# Fitting a nanobody to a HicA family toxin

How does a binder cover a surface where greasy and charged side chains lie side by side? The site on this target, a HicA family toxin from a type II toxin-antitoxin system, mixes leucine, isoleucine, valine and proline with glutamate and lysine, across both helices and loops. Burying hydrocarbon is generally favorable, but taking water away from a charged group has a cost unless a polar partner replaces it.

Target sequence: MVKLPIISADEVIGALNKKGFKKVRQSGSHIALQKLEEGKTNTVIVPAHKELAKGTLRSIIRKSGLTVEDFLKLL

Starting nanobody sequence: QLQLVESGGGLVQAGGSMRLSCAASRNIDDFAMGWHRQAPGKQRELVAKIIVTVPTYADSVKGRFTISRDNTKNTVYLQMNSLKVEDTAVYYCAAKEFGRGNEYWGQGTQVTVSS

The predicted pose of the binder on its target:
Amino acid sequence: MVKLPIISADEVIGALNKKGFKKVRQSGSHIALQKLEEGKTNTVIVPAHKELAKGTLRSIIRKSGLTVEDFLKLL
Amino acid sequence: QLQLVESGGGLVQAGGSMRLSCAASRNIDDFAMGWHRQAPGKQRELVAKIIVTVPTYADSVKGRFTISRDNTKNTVYLQMNSLKVEDTAVYYCAAKEFGRGNEYWGQGTQVTVSS
């Protein structure tokens, strides 16, 4: 299992932007990113934290449809 | 603070191999590590980076260069094979701190590939 770094919401958003996710709203400390593919919307919620818990980061990566390795390449 | 010191550069014939080393002054677990180069008259460009254990390479060096790291020695390596005259440049080690965005650079080491 590839070890995840401790990274910020901004770093996650920057990585997901490279795969077509865009910020569509922010409600308090939660940032919603969406990617539209063939009539379907993939939404991922990113907590607006300077340091994301590893479990939270792993969940975000999984919901984005990326492998950990492919996500790390986007950092 | 992180200090980076490159070594291993020098003169090599085209088609040859060379390994660069970058010694860090402390633990590098929390850093993305990379090599950049700047040829005469050109902008500095990314050559390779390694995020945790995942490497990424510039197209111009894919299949010829390999980045690796040994965290127990706080050292990053760039193995350069099948060197071309076009690889002639000053090579810089760089580190980017996860979460904080701080960047650190070494002084550079000259690599000269002769035909």

None of these binders has been made or tested, so all structures and binding effects are computed predictions. Residues are numbered sequentially along each chain, without an antibody numbering scheme, and CDR1, CDR2 and CDR3 are the nanobody's binding loops. Every mutation is in the binder. Each variant is built on and compared with the reference, the best design so far, which at first is the starting nanobody.

## Variant 1: T53I

T53 in CDR2 only grazes target V2. What happens when it becomes isoleucine?

Prediction: Computed binding goes down, and the reference keeps threonine. The variant has no reliable pose, so contacts cannot explain the loss.

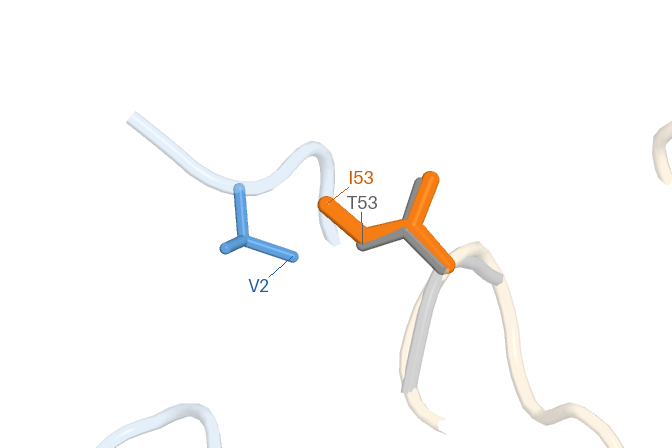
T53I near target V2, with the old side chain in gray, the new one in orange and target residues in blue. These views use one predicted model apiece and draw its polar contacts as dashes; the text follows the consensus of the predictions, so the two can differ.

## Variant 2: V52Y + G99D

V52 in CDR2 rests against target P5 and L72, while the backbone of G99 in CDR3 hydrogen-bonds to target E11. How do tyrosine and aspartate fare in their places?

Prediction: Predicted affinity falls sharply, and neither mutation is kept. The binder cannot be placed with confidence. Tyrosine may crowd the valine's spot and aspartate may repel E11, but their effects cannot be separated.

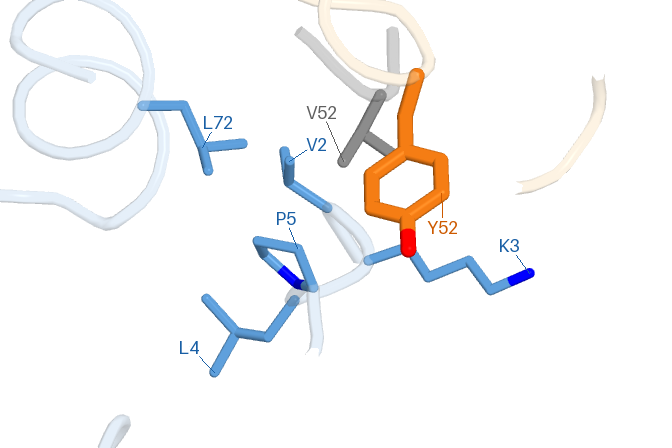
V52Y with target V2, K3, L4, P5 and L72.

## Variant 3: I51E

I51 in CDR2 lies against target L72 and L75. What does glutamate do here?

Prediction: The mutation is expected to reduce affinity greatly, so it is dropped. No dependable pose emerges. A likely cause is that the leucines offer a carboxylate nothing in return for the water it would lose.

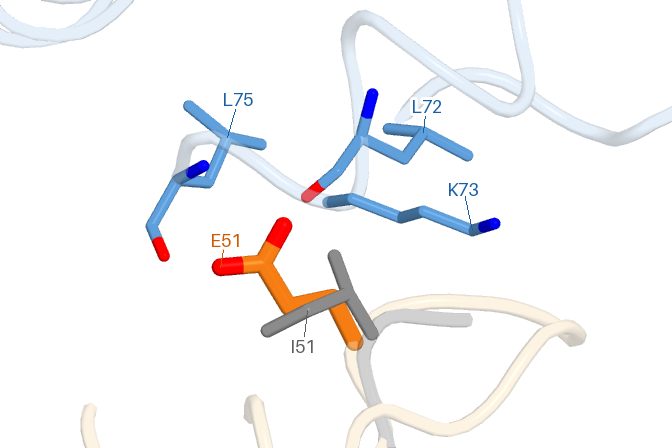
I51E laid onto the reference pose, with target L72, K73 and L75.

## Variant 4: I51F + P55W

In CDR2, I51 meets target L72 and L75, and P55 just brushes target K73. What if both become aromatic?

Prediction: The pair is predicted to impair binding severely, and the reference stands. The binder's placement is uncertain. Phenylalanine may be too bulky beside the leucines, or replacing proline with tryptophan may reshape the loop; neither can be singled out.

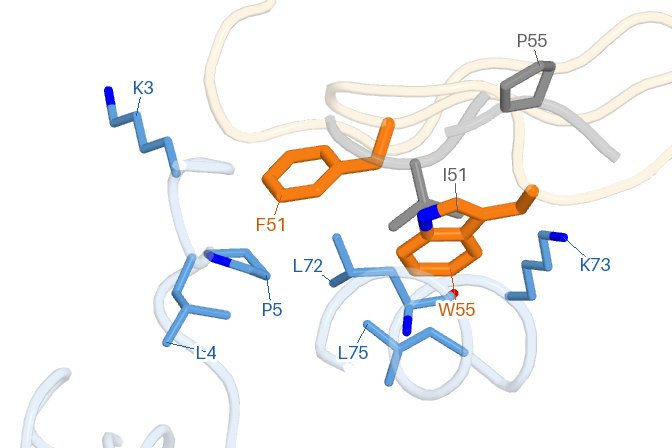
I51F + P55W laid onto the reference pose, with target residues including P5, L72, K73 and L75.

## Variant 5: F98Y

The ring of F98 in CDR3 sits on target P5 and I7. Does adding a hydroxyl matter?

Prediction: Computed binding is about the same, and the reference keeps phenylalanine. Y98 stays against P5 but no longer against I7. An aromatic ring on the proline may be enough to preserve this position's contribution.

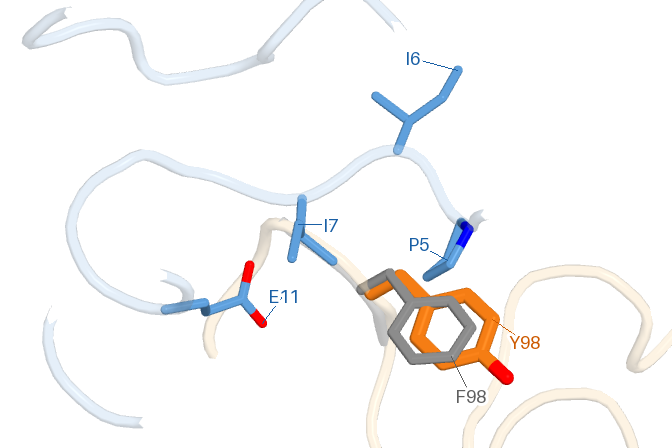
F98Y with target P5, I6, I7 and E11.

## Variant 6: K49E

K49 in CDR2 hydrogen-bonds to the backbone of target L75. What follows from reversing its charge?

Prediction: Computed binding goes down steeply, and lysine stays. The variant yields no trustworthy pose. Glutamate cannot donate the same hydrogen bond, and because L75 ends the target chain, the terminal carboxylate may also repel it.

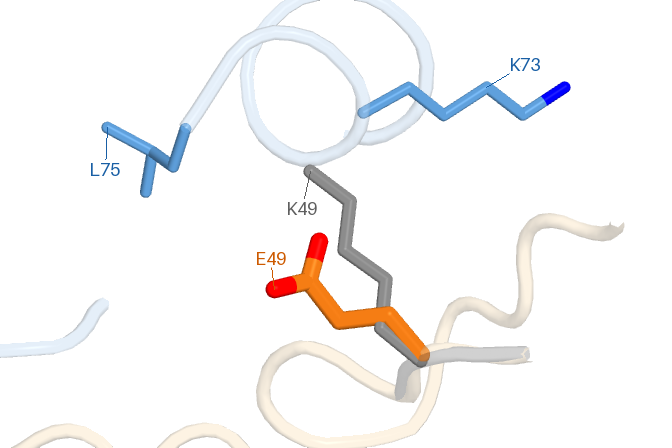
K49E laid onto the reference pose, with target K73 and L75.

## Variant 7: V54A

V54 in CDR2 nestles against E69, L72 and K73 on a target helix. What is the effect of trimming it to alanine?

Prediction: Predicted affinity falls a long way, so valine is retained. No pose is reliable, but alanine probably cannot fill the space between L72 and the hydrocarbon stems of its charged neighbors.

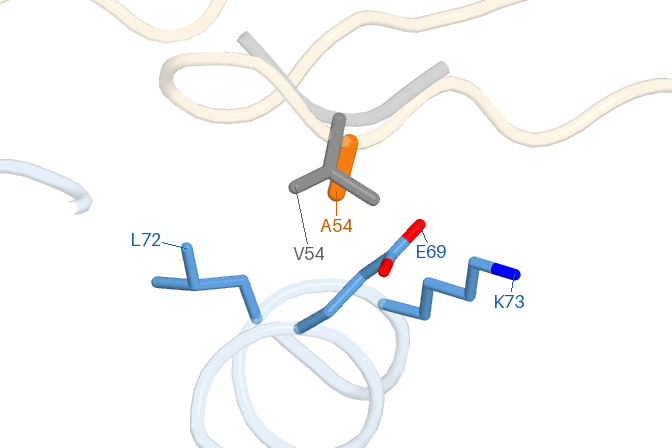
V54A with target E69, L72 and K73.

## Variant 8: I51V

I51 contacts target L72 and L75. How does valine, one carbon smaller, compare?

Prediction: Computed binding goes up strongly, and this variant becomes the reference. V51 still reaches both leucines, and binder V54 gains a contact with target V2. The shorter branched side chain may let CDR2 settle more comfortably while keeping the patch nonpolar.

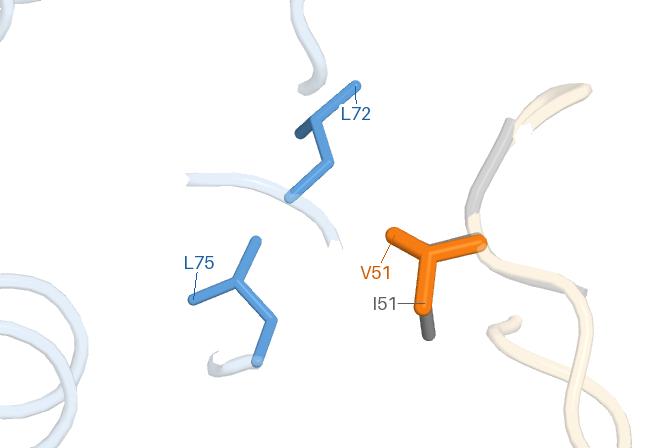
I51V with target L72 and L75.

## Variant 9: A32R + K96Y

Neither A32 in CDR1 nor K96 in CDR3 has a lasting contact with the target. What comes of placing arginine and tyrosine there?

Prediction: Predicted affinity rises, and both mutations join I51V in the reference. R32 leans on target L75, while Y96 lies against target E11 and hydrogen-bonds to it. Binder F98 now also reaches L75, though V54 leaves target V2. The added contacts plausibly explain the gain, which belongs to the pair.

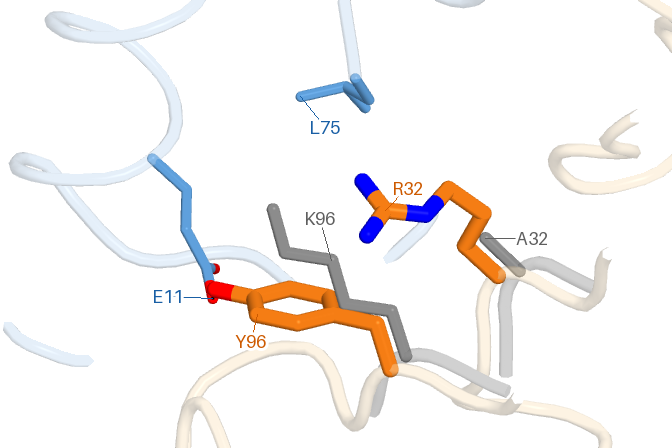
A32R + K96Y with target E11 and L75.

## Variant 10: R32Y

R32 now rests on target L75. How does tyrosine do in that role?

Prediction: It is expected to reduce affinity substantially, and arginine remains. Y32 still touches L75, but binder Y96 loses its hydrogen bond and packing with target E11, and F98 loses L75. The rigid ring appears to disturb CDR3 where flexible arginine does not.

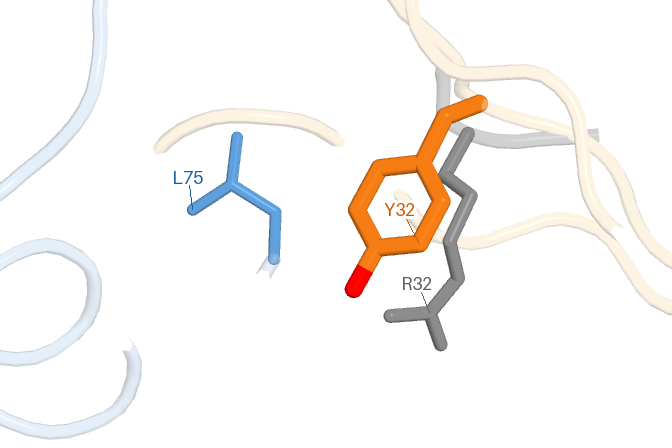
R32Y with target L75.

## Variant 11: V54A

V54 still sits against target E69, L72 and K73. What does alanine do now that the reference carries V51, R32 and Y96?

Prediction: Computed binding again goes far down, and the mutation is discarded. As before, the pose is unresolved. The same result in both backgrounds suggests that valine's bulk is needed against this helix.

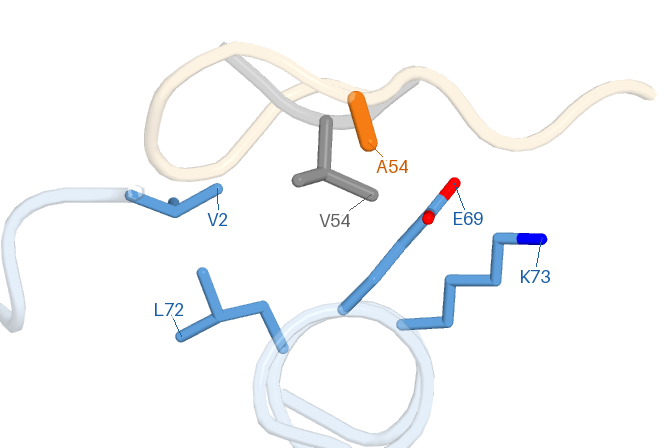
V54A laid onto the reference pose, with target V2, E69, L72 and K73.

## Variant 12: F98N

F98 spans target P5, I7 and L75. What if asparagine replaces it?

Prediction: The change is predicted to impair binding and is not kept. N98 holds only I7. Binder Y96 lets go of target E11, which forms a salt bridge with R32 instead. That charge pair apparently cannot make up for the lost ring and the lost Y96 contacts.

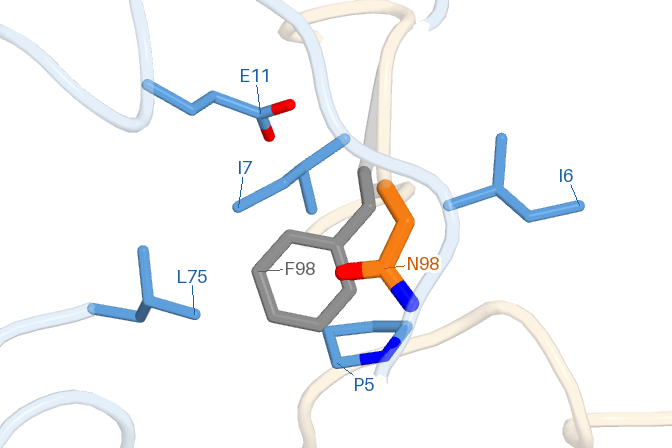
F98N with target P5, I6, I7, E11 and L75.

## Variant 13: D30N

D30 in CDR1 makes no consistent contact with the target. Does exchanging its carboxylate for an amide change anything?

Prediction: The exchange is expected to enhance affinity, and N30 enters the reference. It sits against target I6 and hydrogen-bonds to that residue's backbone. The neutral amide is probably easier to bury, and unlike a carboxylate it can donate a hydrogen bond.

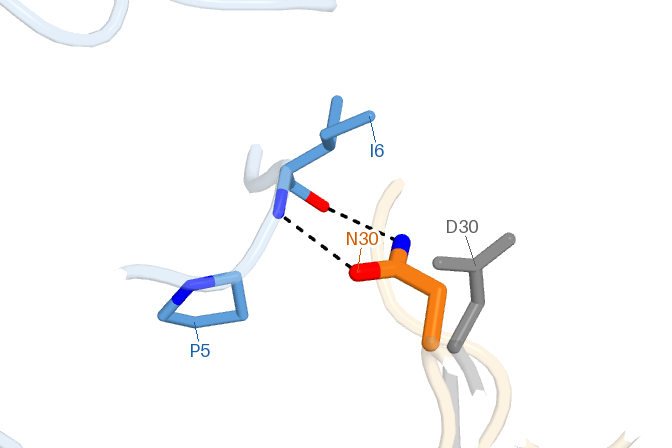
D30N with target P5 and I6.

## Variant 14: R32A + T53I

R32 lies on target L75, and T53 skims target V2. What results from restoring alanine at 32 while putting isoleucine at 53?

Prediction: Predicted affinity falls, leaving the reference unchanged. I53 makes fuller contact with V2, but A32 has no stable hold on the target. Losing the L75 contact may matter, yet T53I alone is unfavorable in variant 1, so this does not isolate arginine's value.

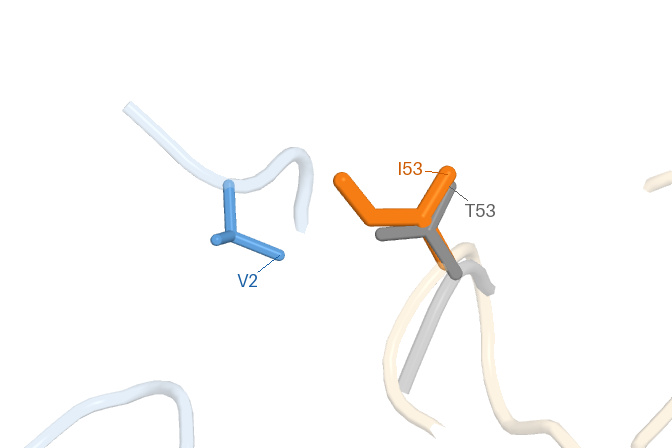
T53I with target V2.

## Variant 15: R32W

What happens when R32, which contacts target L75, gives way to tryptophan?

Prediction: Computed binding goes down by a wide margin, and R32 stays. W32 hardly reaches L75, and binder V51 loses that leucine. As with tyrosine, a broad, stiff ring here seems to unsettle contacts made by other loops.

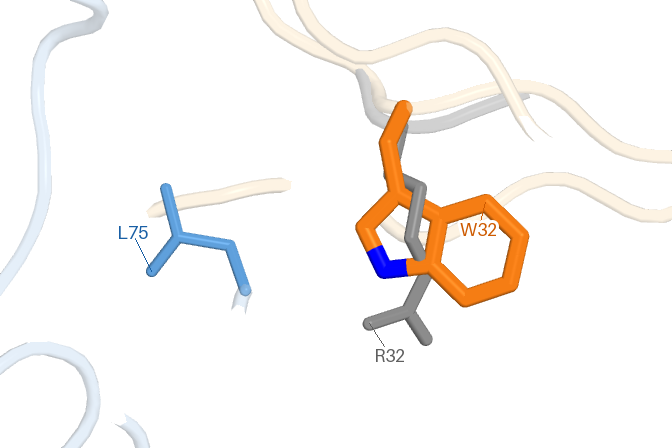
R32W with target L75.

## Variant 16: V51Q + G99Y

V51 sits against target L72 and L75, and the G99 backbone hydrogen-bonds to target E11. How does the design respond to glutamine and tyrosine?

Prediction: Together they are predicted to impair binding heavily, and both are set aside. There is no convincing pose. Glutamine may be too polar for the leucines, and tyrosine may crowd or distort CDR3, but either or both could be responsible.

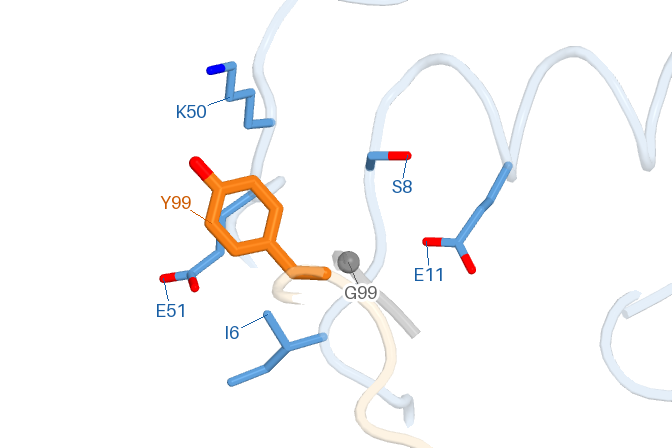
G99Y with target I6, S8, E11, K50 and E51.

## Variant 17: V52F

V52 bridges target P5 and L72. What does the larger phenylalanine do?

Prediction: Predicted affinity falls, and valine is kept. F52 lies along target K3, L4 and P5 but gives up L72, while binder V51 loses target L75. The ring seems to gain its loop contacts by drawing CDR2 away from the leucines.

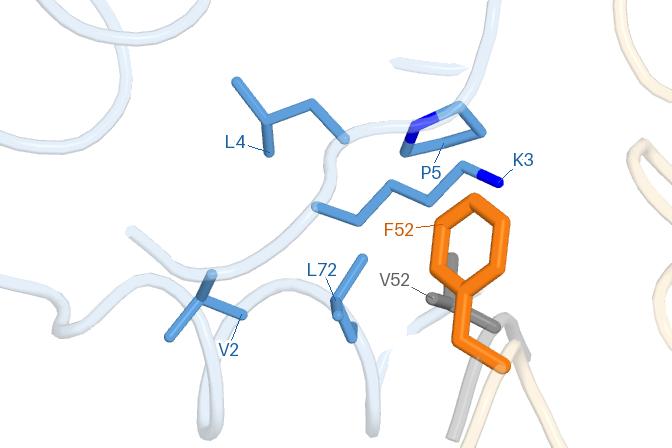
V52F with target V2, K3, L4, P5 and L72.

## Variant 18: G101S

G101 in CDR3 has only a glancing contact with target E11. What does serine bring?

Prediction: Computed binding is essentially unchanged, and the reference retains glycine. S101 is just as marginal a neighbor of E11, so its hydroxyl probably adds little at this edge of the interface.

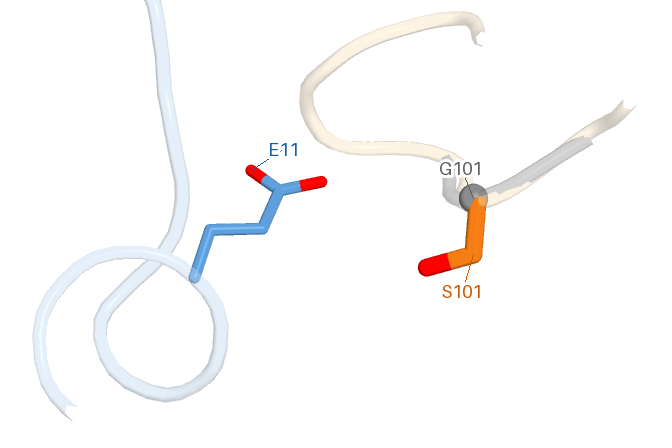
G101S with target E11.

## Which design ranks highest?

Variant 13, which carries D30N + A32R + I51V + K96Y, is the best overall. Its predicted affinity is far above that of the starting nanobody, and its interface is modelled with confidence.

Final sequence: QLQLVESGGGLVQAGGSMRLSCAASRNIDNFRMGWHRQAPGKQRELVAKIVVTVPTYADSVKGRFTISRDNTKNTVYLQMNSLKVEDTAVYYCAAYEFGRGNEYWGQGTQVTVSS

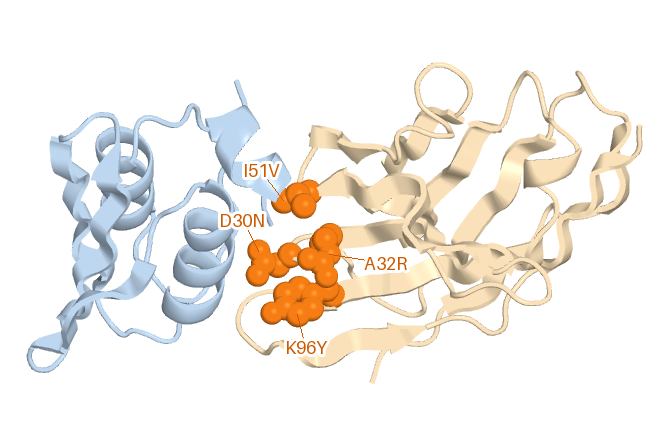
The final complex, with the target in pale blue, the binder in pale orange and the side chains that differ from the start as orange spheres.

## What does this target want from a binder?

The predictions favor compact, branched, nonpolar side chains in CDR2. Binder V51, V52 and V54 all meet target L72 and between them reach P5, E69, K73 and L75. Size matters in both directions: valine ranks above isoleucine at 51, phenylalanine at 52 and alanine at 54. Beside them, a positive hydrogen-bond donor is preferred to an acid at 49. In the final model K49 bonds to the backbone of target K73 and L75, despite the like charge of target K18 nearby.

In CDR3, the predictions favor an aromatic ring at 98 against target P5, with phenylalanine and tyrosine about equal. Y96 and the backbone of G99 supply hydrogen bonds to target E11, although neither position is varied alone. In CDR1, they favor a neutral amide at 30 for the backbone of target I6, and flexible arginine over an aromatic ring at 32, beside target L75.

The changes to avoid, by these predictions, are an acid at 49 or 51, a bulky ring at 32 or 52, isoleucine at 53, a shortened side chain at 54 and a small polar one at 98. A new contact is best judged together with those it displaces elsewhere in the interface.